The target was a PaaI family thioesterase from the Terrabacteria group. Its binding site combined helical surface, strand residues and loops, with acidic side chains lying near nonpolar patches. The binder was a nanobody, numbered here sequentially along its chain.

Target sequence: MRDVEESRRSGMWANLGARLTSEEEGLATVEACLTVERHGFSAGGAPFVHGGALAALADMAVASAAMTLAGPDQTIATVDLRVEYLRSATPGRLIADAQVRQRTNRLCFAQASVRQEDGTLVVEARSVLAYVRSPET

Starting nanobody: QVQLVESGGGLVQAGDSLRLSCAASGRSVKIFSMGWFRQAPGKERERVASILSKSGDTDYADSVKGRFTISRDNAKRTLYLQMNTLKPEDTAVYYCAARTPGFLTYWGQGTQVTVSS

Modelled complex:
Amino acid sequence: MRDVEESRRSGMWANLGARLTSEEEGLATVEACLTVERHGFSAGGAPFVHGGALAALADMAVASAAMTLAGPDQTIATVDLRVEYLRSATPGRLIADAQVRQRTNRLCFAQASVRQEDGTLVVEARSVLAYVRSPET
Amino acid sequence: QVQLVESGGGLVQAGDSLRLSCAASGRSVKIFSMGWFRQAPGKERERVASILSKSGDTDYADSVKGRFTISRDNAKRTLYLQMNTLKPEDTAVYYCAARTPGFLTYWGQGTQVTVSS
């Protein structure tokens, strides 16, 4: 039996424990269980998630949404990522939902919301991504 | 996993038409986009045409605009390339490709198109 779990590759996805849980044209959902030990810090005995981990999750989500509109020979490169940190996040399951707002021939304009499992909005993000030709092998 | 098989290639004369087909088989899986690519001897592989599965938006290389048409059937299992007004410069191996979830791209083994002058 072969296990083909694409959401658990290597690199940043593995380090964050992130999984792509949904893909539709122009839409993507990425989630991760973030921990104090790997992705956060404690202050005054209370655990928090580092803003960098939230930004990485948002970035993965907008990139994933943009990729759903890429041709078979294309990949994306992020041009800009703007992250607004609205509330402190606590360790646990974080969910990033991304949506493409507009696509031109070369550019993708996308946004994402990052929420705690209980629905609390912690991050809003916007991104501009470029479609570039994938290296052929 | 998805397997792609191209067919419809052959030897034709300049000005003729051909229709290429690409059948997708294997496990049922969502396909986000498909495309036709070609490679002539001694040249890099180039995009000919692509199509997004849901919207149907198409994109064509400048060298084939107005002559080639990419399409899919309603079942979305077969991709076509209608090639009209063929030129010797269209001679190449034509490949089908599909983009699937997880950013995976599958390629067919290709079908030869030869256009004699």

All structures were modeled rather than measured, so every effect on binding is a prediction. Each variant was compared with its parent, the best design up to that point.

## Variant 1

F32V and A97V together gave a much poorer predicted binder. In the parent, F32 in CDR1 lay against target E23, E24 and T68, and A97 in CDR3 against target P72. The variant had no reliable pose. Lost ring surface at 32 or crowding at 97 could have been responsible.

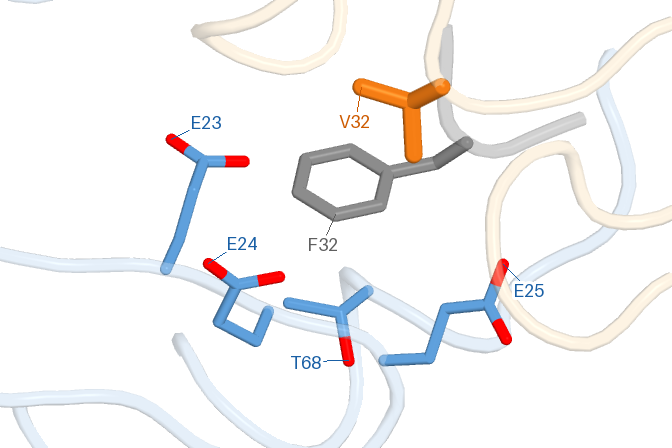
F32V near target E23, E24, E25 and T68, with the old side chain gray, the new one orange and target residues blue. These views use one predicted model apiece and draw its polar contacts as dashes; only those that persist from model to model count as bonds in the text.

## Variant 2

With K54N and G102Y, predicted binding was about unchanged, and the parent was retained. In CDR2, N54 kept the packing and backbone hydrogen bond that K54 had made with target E25, suggesting that the positive charge was dispensable. In CDR3, Y102 preserved glycine's backbone bond to target E23 and added packing on R8 and L20, while binder L104 reached target V4. These extra contacts brought no clear benefit.

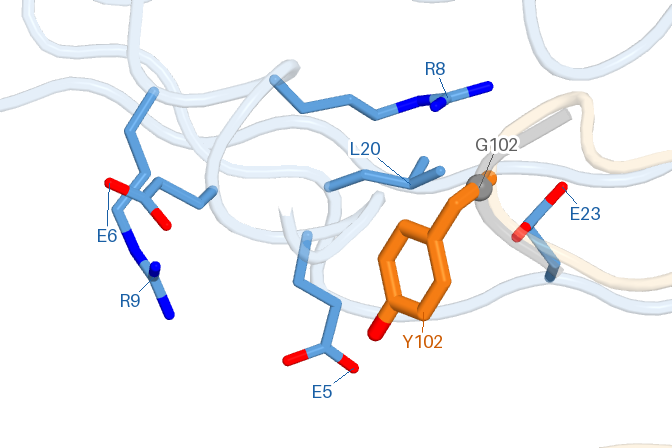
G102Y near target R8, L20 and E23.

## Variant 3

The variant carrying G35R and F103L was a far poorer predicted binder. G35 in CDR1 had only grazed target P72, whereas F103 in CDR3 had rested on target L20, S64 and M67. No dependable pose emerged. Leucine may have covered that patch less fully, or arginine may not have fitted in glycine's place.

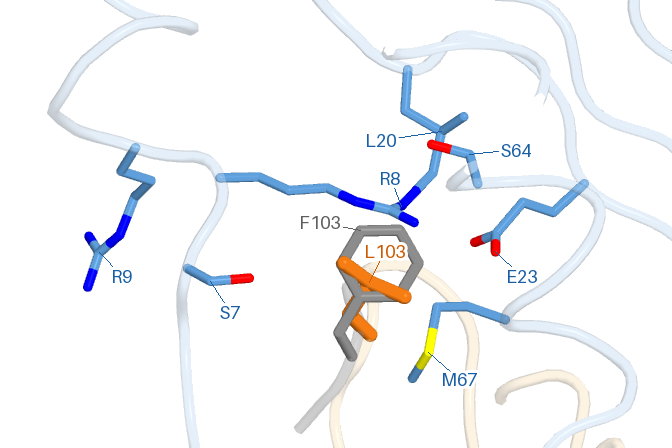
F103L near target L20, S64 and M67.

## Variant 4

Combining G102N with L104W in CDR3 also produced a much poorer predicted binder. G102 had bonded to target E23 through its backbone, and L104 had made no consistent contact. The variant could not be placed with confidence, and the old contacts did not explain why.

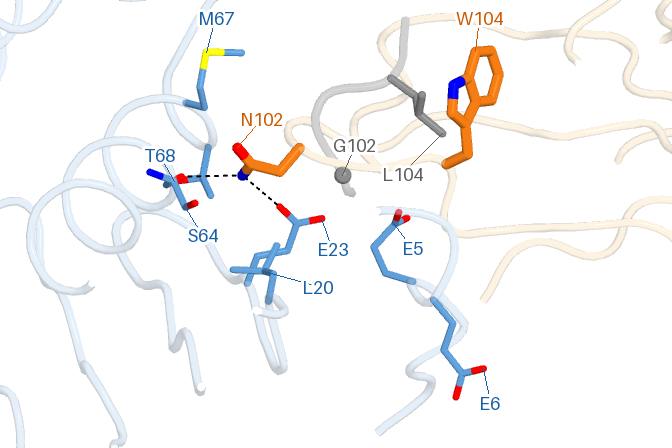
G102N and L104W near target L20, E23 and M67.

## Variant 5

S50P and S53K, around CDR2, made neither a better nor a poorer predicted binder and were not kept. Position 50 stayed peripheral, brushing target D73 instead of P72. S53 had made a backbone bond to target E25, whereas K53 sat near the like charge of target R103.

Binder R47 gained a salt bridge to target D73, and binder F103 gained packing on target R8. Meanwhile, binder F37, L52 and K54 lost their packing on target P72, packing on L69 and backbone bond to E25, respectively. Gains and losses appeared to cancel.

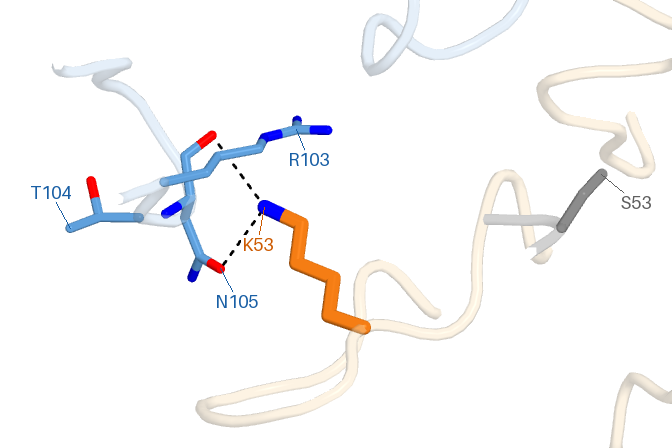
S53K near target R103, T104 and N105, with the old binder laid onto the new pose.

## Variant 6

M34S and G102L yielded a better predicted binder, which became the parent. Position 34 in CDR1 made only marginal contact with target P72 before and after. L102 kept the backbone bond to target E23 and added packing on V4 and E5, offering nonpolar surface that glycine lacked. This may have helped, but tyrosine had also added contacts without a gain, and an indirect effect of M34S could not be excluded.

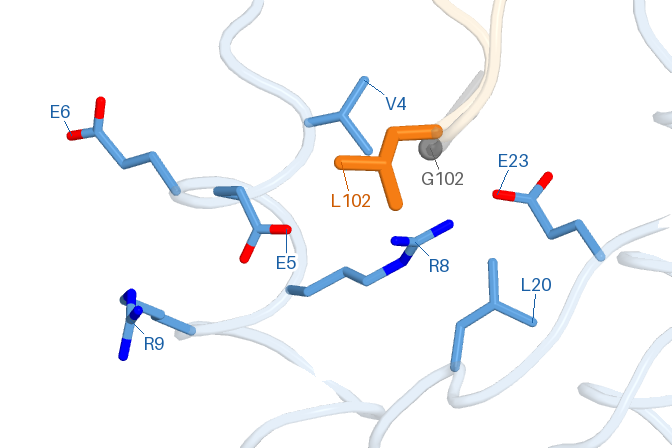
G102L near target V4, E5 and E23.

## Variant 7

Introducing F32Y and G35I in CDR1 made the design a much poorer predicted binder. In the new parent, F32 contacted target E23, E24, E25 and T68, while G35 still only skimmed P72. Modeling found no convincing pose. Either the added hydroxyl or the branched side chain at 35 may have lacked room.

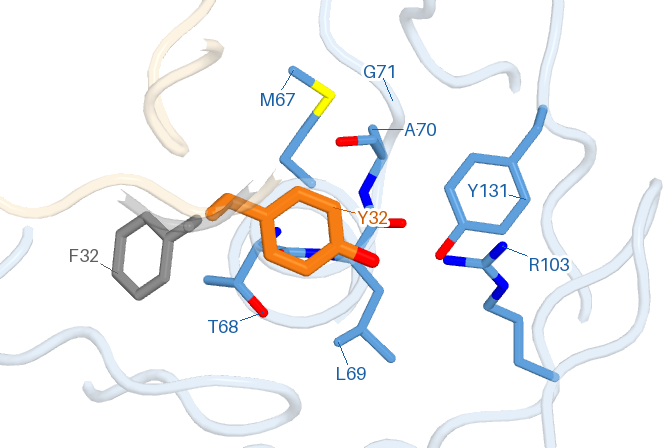
F32Y near target M67, T68 and L69, with the variant laid onto the parent's pose.

## Variant 8

The L52F and T105I variant was a poorer predicted binder. In CDR2, F52 extended leucine's contact with target L69 to A70, G71 and R103. In CDR3, T105 had packed on target P72 and hydrogen-bonded to its backbone, but I105, having no hydroxyl, hardly reached it. Binder R99 also lost its packing on P72. The looser hold on this loop may have outweighed the ring's wider reach.

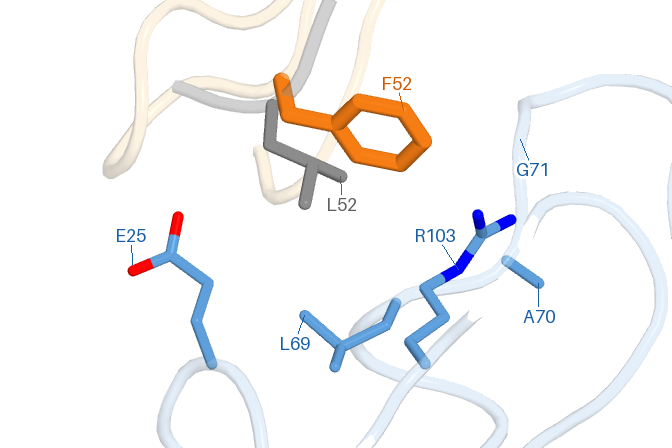
L52F near target L69, A70, G71 and R103.

## Variant 9

A far poorer predicted binder resulted from F32K and S33W in CDR1. The parent had used F32 to cover target E23 to E25 and T68, and S33 to hydrogen-bond to the backbone of target A70. The variant had no reliable pose. Lysine complemented the nearby acids in charge but lacked a flat packing face, and tryptophan was probably too bulky for serine's place.

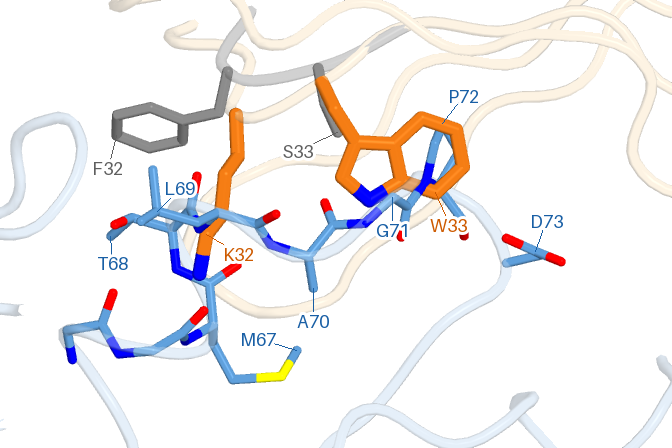
F32K and S33W near target T68, L69 and A70, with the variant laid onto the parent's pose.

## Variant 10

K30P with F32D, both in CDR1, likewise gave a much poorer predicted binder. K30 had formed a salt bridge with target E24, beside the F32 contact. No trustworthy pose was obtained. The edits removed a positive charge and added a negative one near three target glutamates, which plausibly caused repulsion, and proline may have distorted the loop.

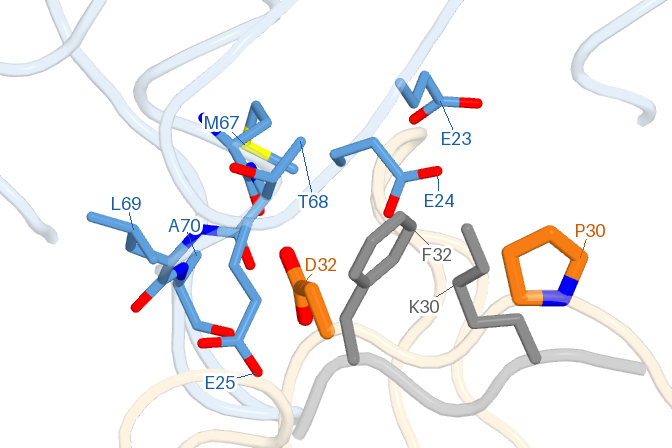
F32D and K30P near target E23, E24 and E25, with the variant laid onto the parent's pose.

## Variant 11

With S33D and A98K, the nanobody was a far poorer predicted binder. S33 had bonded to the backbone of target A70, and A98 in CDR3 had lain at the fringe of target P72. The variant's placement was uncertain. Aspartate could not donate a hydrogen bond as serine could, and lysine may have crowded the base of CDR3.

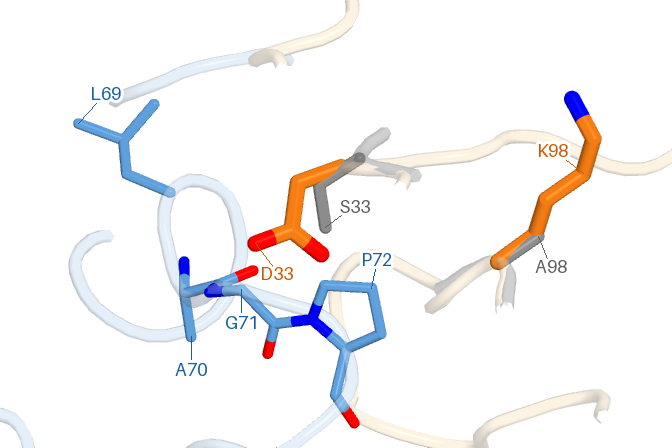
S33D and A98K near target A70 and P72, with the variant laid onto the parent's pose.

## Variant 12

The CDR3 edits A98P and L104E produced a much poorer predicted binder. A98 had contributed little direct contact, while L104 packed on target V4 in this parent. No dependable pose was found. Proline may have reshaped the loop, or glutamate may have been repelled by target D3 and E5, which flank V4.

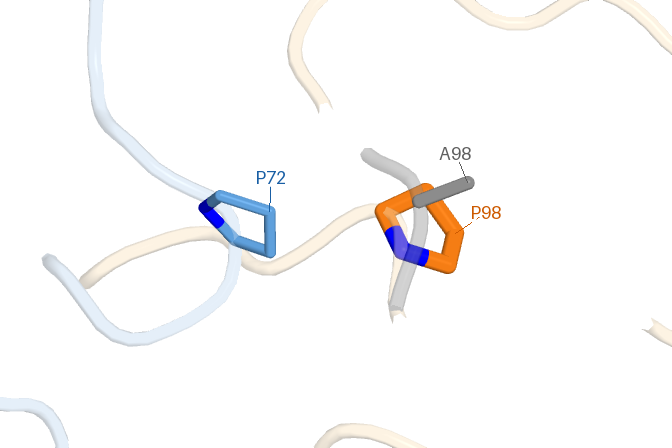
A98P near target P72, with the variant laid onto the parent's pose.

## Variant 13

Pairing F32V with L52G gave a far poorer predicted binder. Both edits shortened nonpolar side chains, F32 having lain on target E23 to E25 and T68, and L52 on the adjacent L69. The variant had no convincing pose, consistent with lost packing across this patch.

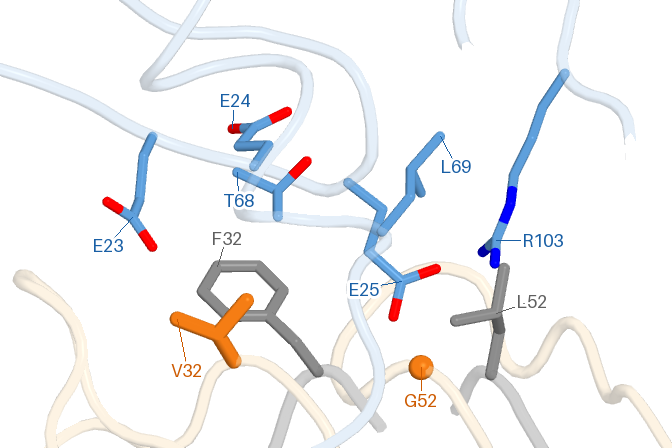
F32V and L52G near target E24, T68 and L69.

## Variant 14

K30Y and R99M made a much poorer predicted binder. K30 had paired with target E24, and R99 in CDR3 had packed on target P72 and hydrogen-bonded to the backbone of G71, P72 and Q74. The variant could not be positioned reliably. Tyrosine could not replace the salt bridge, nor methionine the hydrogen bonds, so either loss may have mattered.

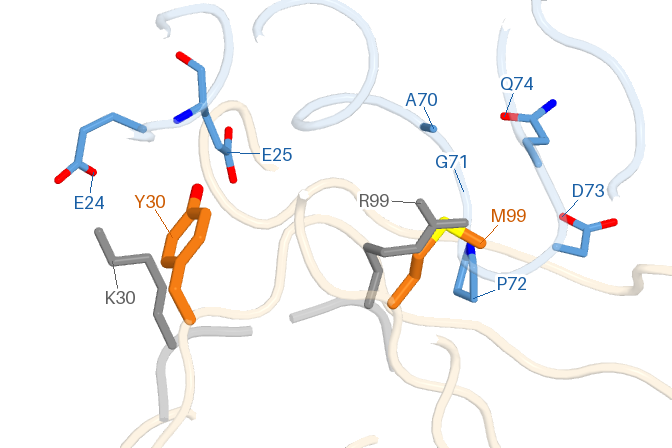
R99M and K30Y near target E24, G71, P72 and Q74, with the variant laid onto the parent's pose.

## Variant 15

S33T and L104K gave a better predicted binder and were carried forward. In CDR1, T33 kept serine's hydrogen bond to the backbone of target A70 and, with its extra methyl group, packed on L69 and A70. In CDR3, K104 exchanged packing on target V4 for a salt bridge with D3. Binder S55 gained a hydrogen bond to target E25, although binder R99 and T105 lost their backbone bonds to target P72, and R99 its packing there. Both edits appeared to suit their surroundings, but neither was tested alone.

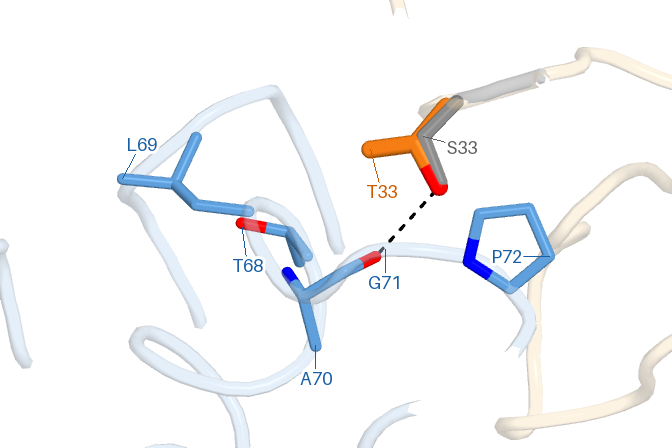
S33T near target L69 and A70.

## Final design

Variant 15 was the best design overall, carrying S33T, M34S, G102L and L104K. It was a better predicted binder than the starting nanobody, with a moderately confident interface in which L102 now lay against target L20.

Final nanobody: QVQLVESGGGLVQAGDSLRLSCAASGRSVKIFTSGWFRQAPGKERERVASILSKSGDTDYADSVKGRFTISRDNAKRTLYLQMNTLKPEDTAVYYCAARTPLFKTYWGQGTQVTVSS

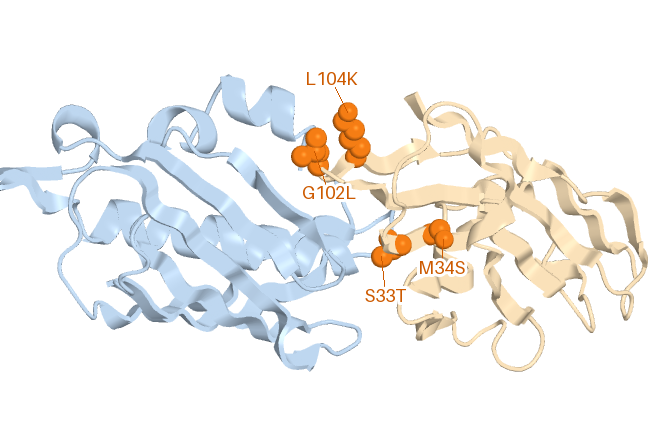
The final complex, with the target pale blue, the binder pale orange and side chains that differ from the start as orange spheres.

## What the predictions favored

The predictions favored nonpolar packing bordered by complementary charges. Binder F32 covered target E23 to E25 and T68, binder F103 covered L20, S64 and M67, and leucines at binder positions 52 and 102 met target L69 and L20. The target loop from A70 to Q74 was held by a small hydroxyl side chain at 33, hydrogen bonds from R99, and packing from binder F37, A97, T105 and W107. Binder K30, K104 and E44 paired with target E24, D3 and R133, respectively, while binder positions 54 and 55 bonded to target E25.

The predictions argued against replacing F32, F103, K30 or R99, enlarging G35 or A98, putting a bulky or acidic residue at 33, and adding acids near the target's acidic patches. Because edits always came in pairs, these cautions remained inferences, and added contacts did not by themselves ensure a better predicted binder.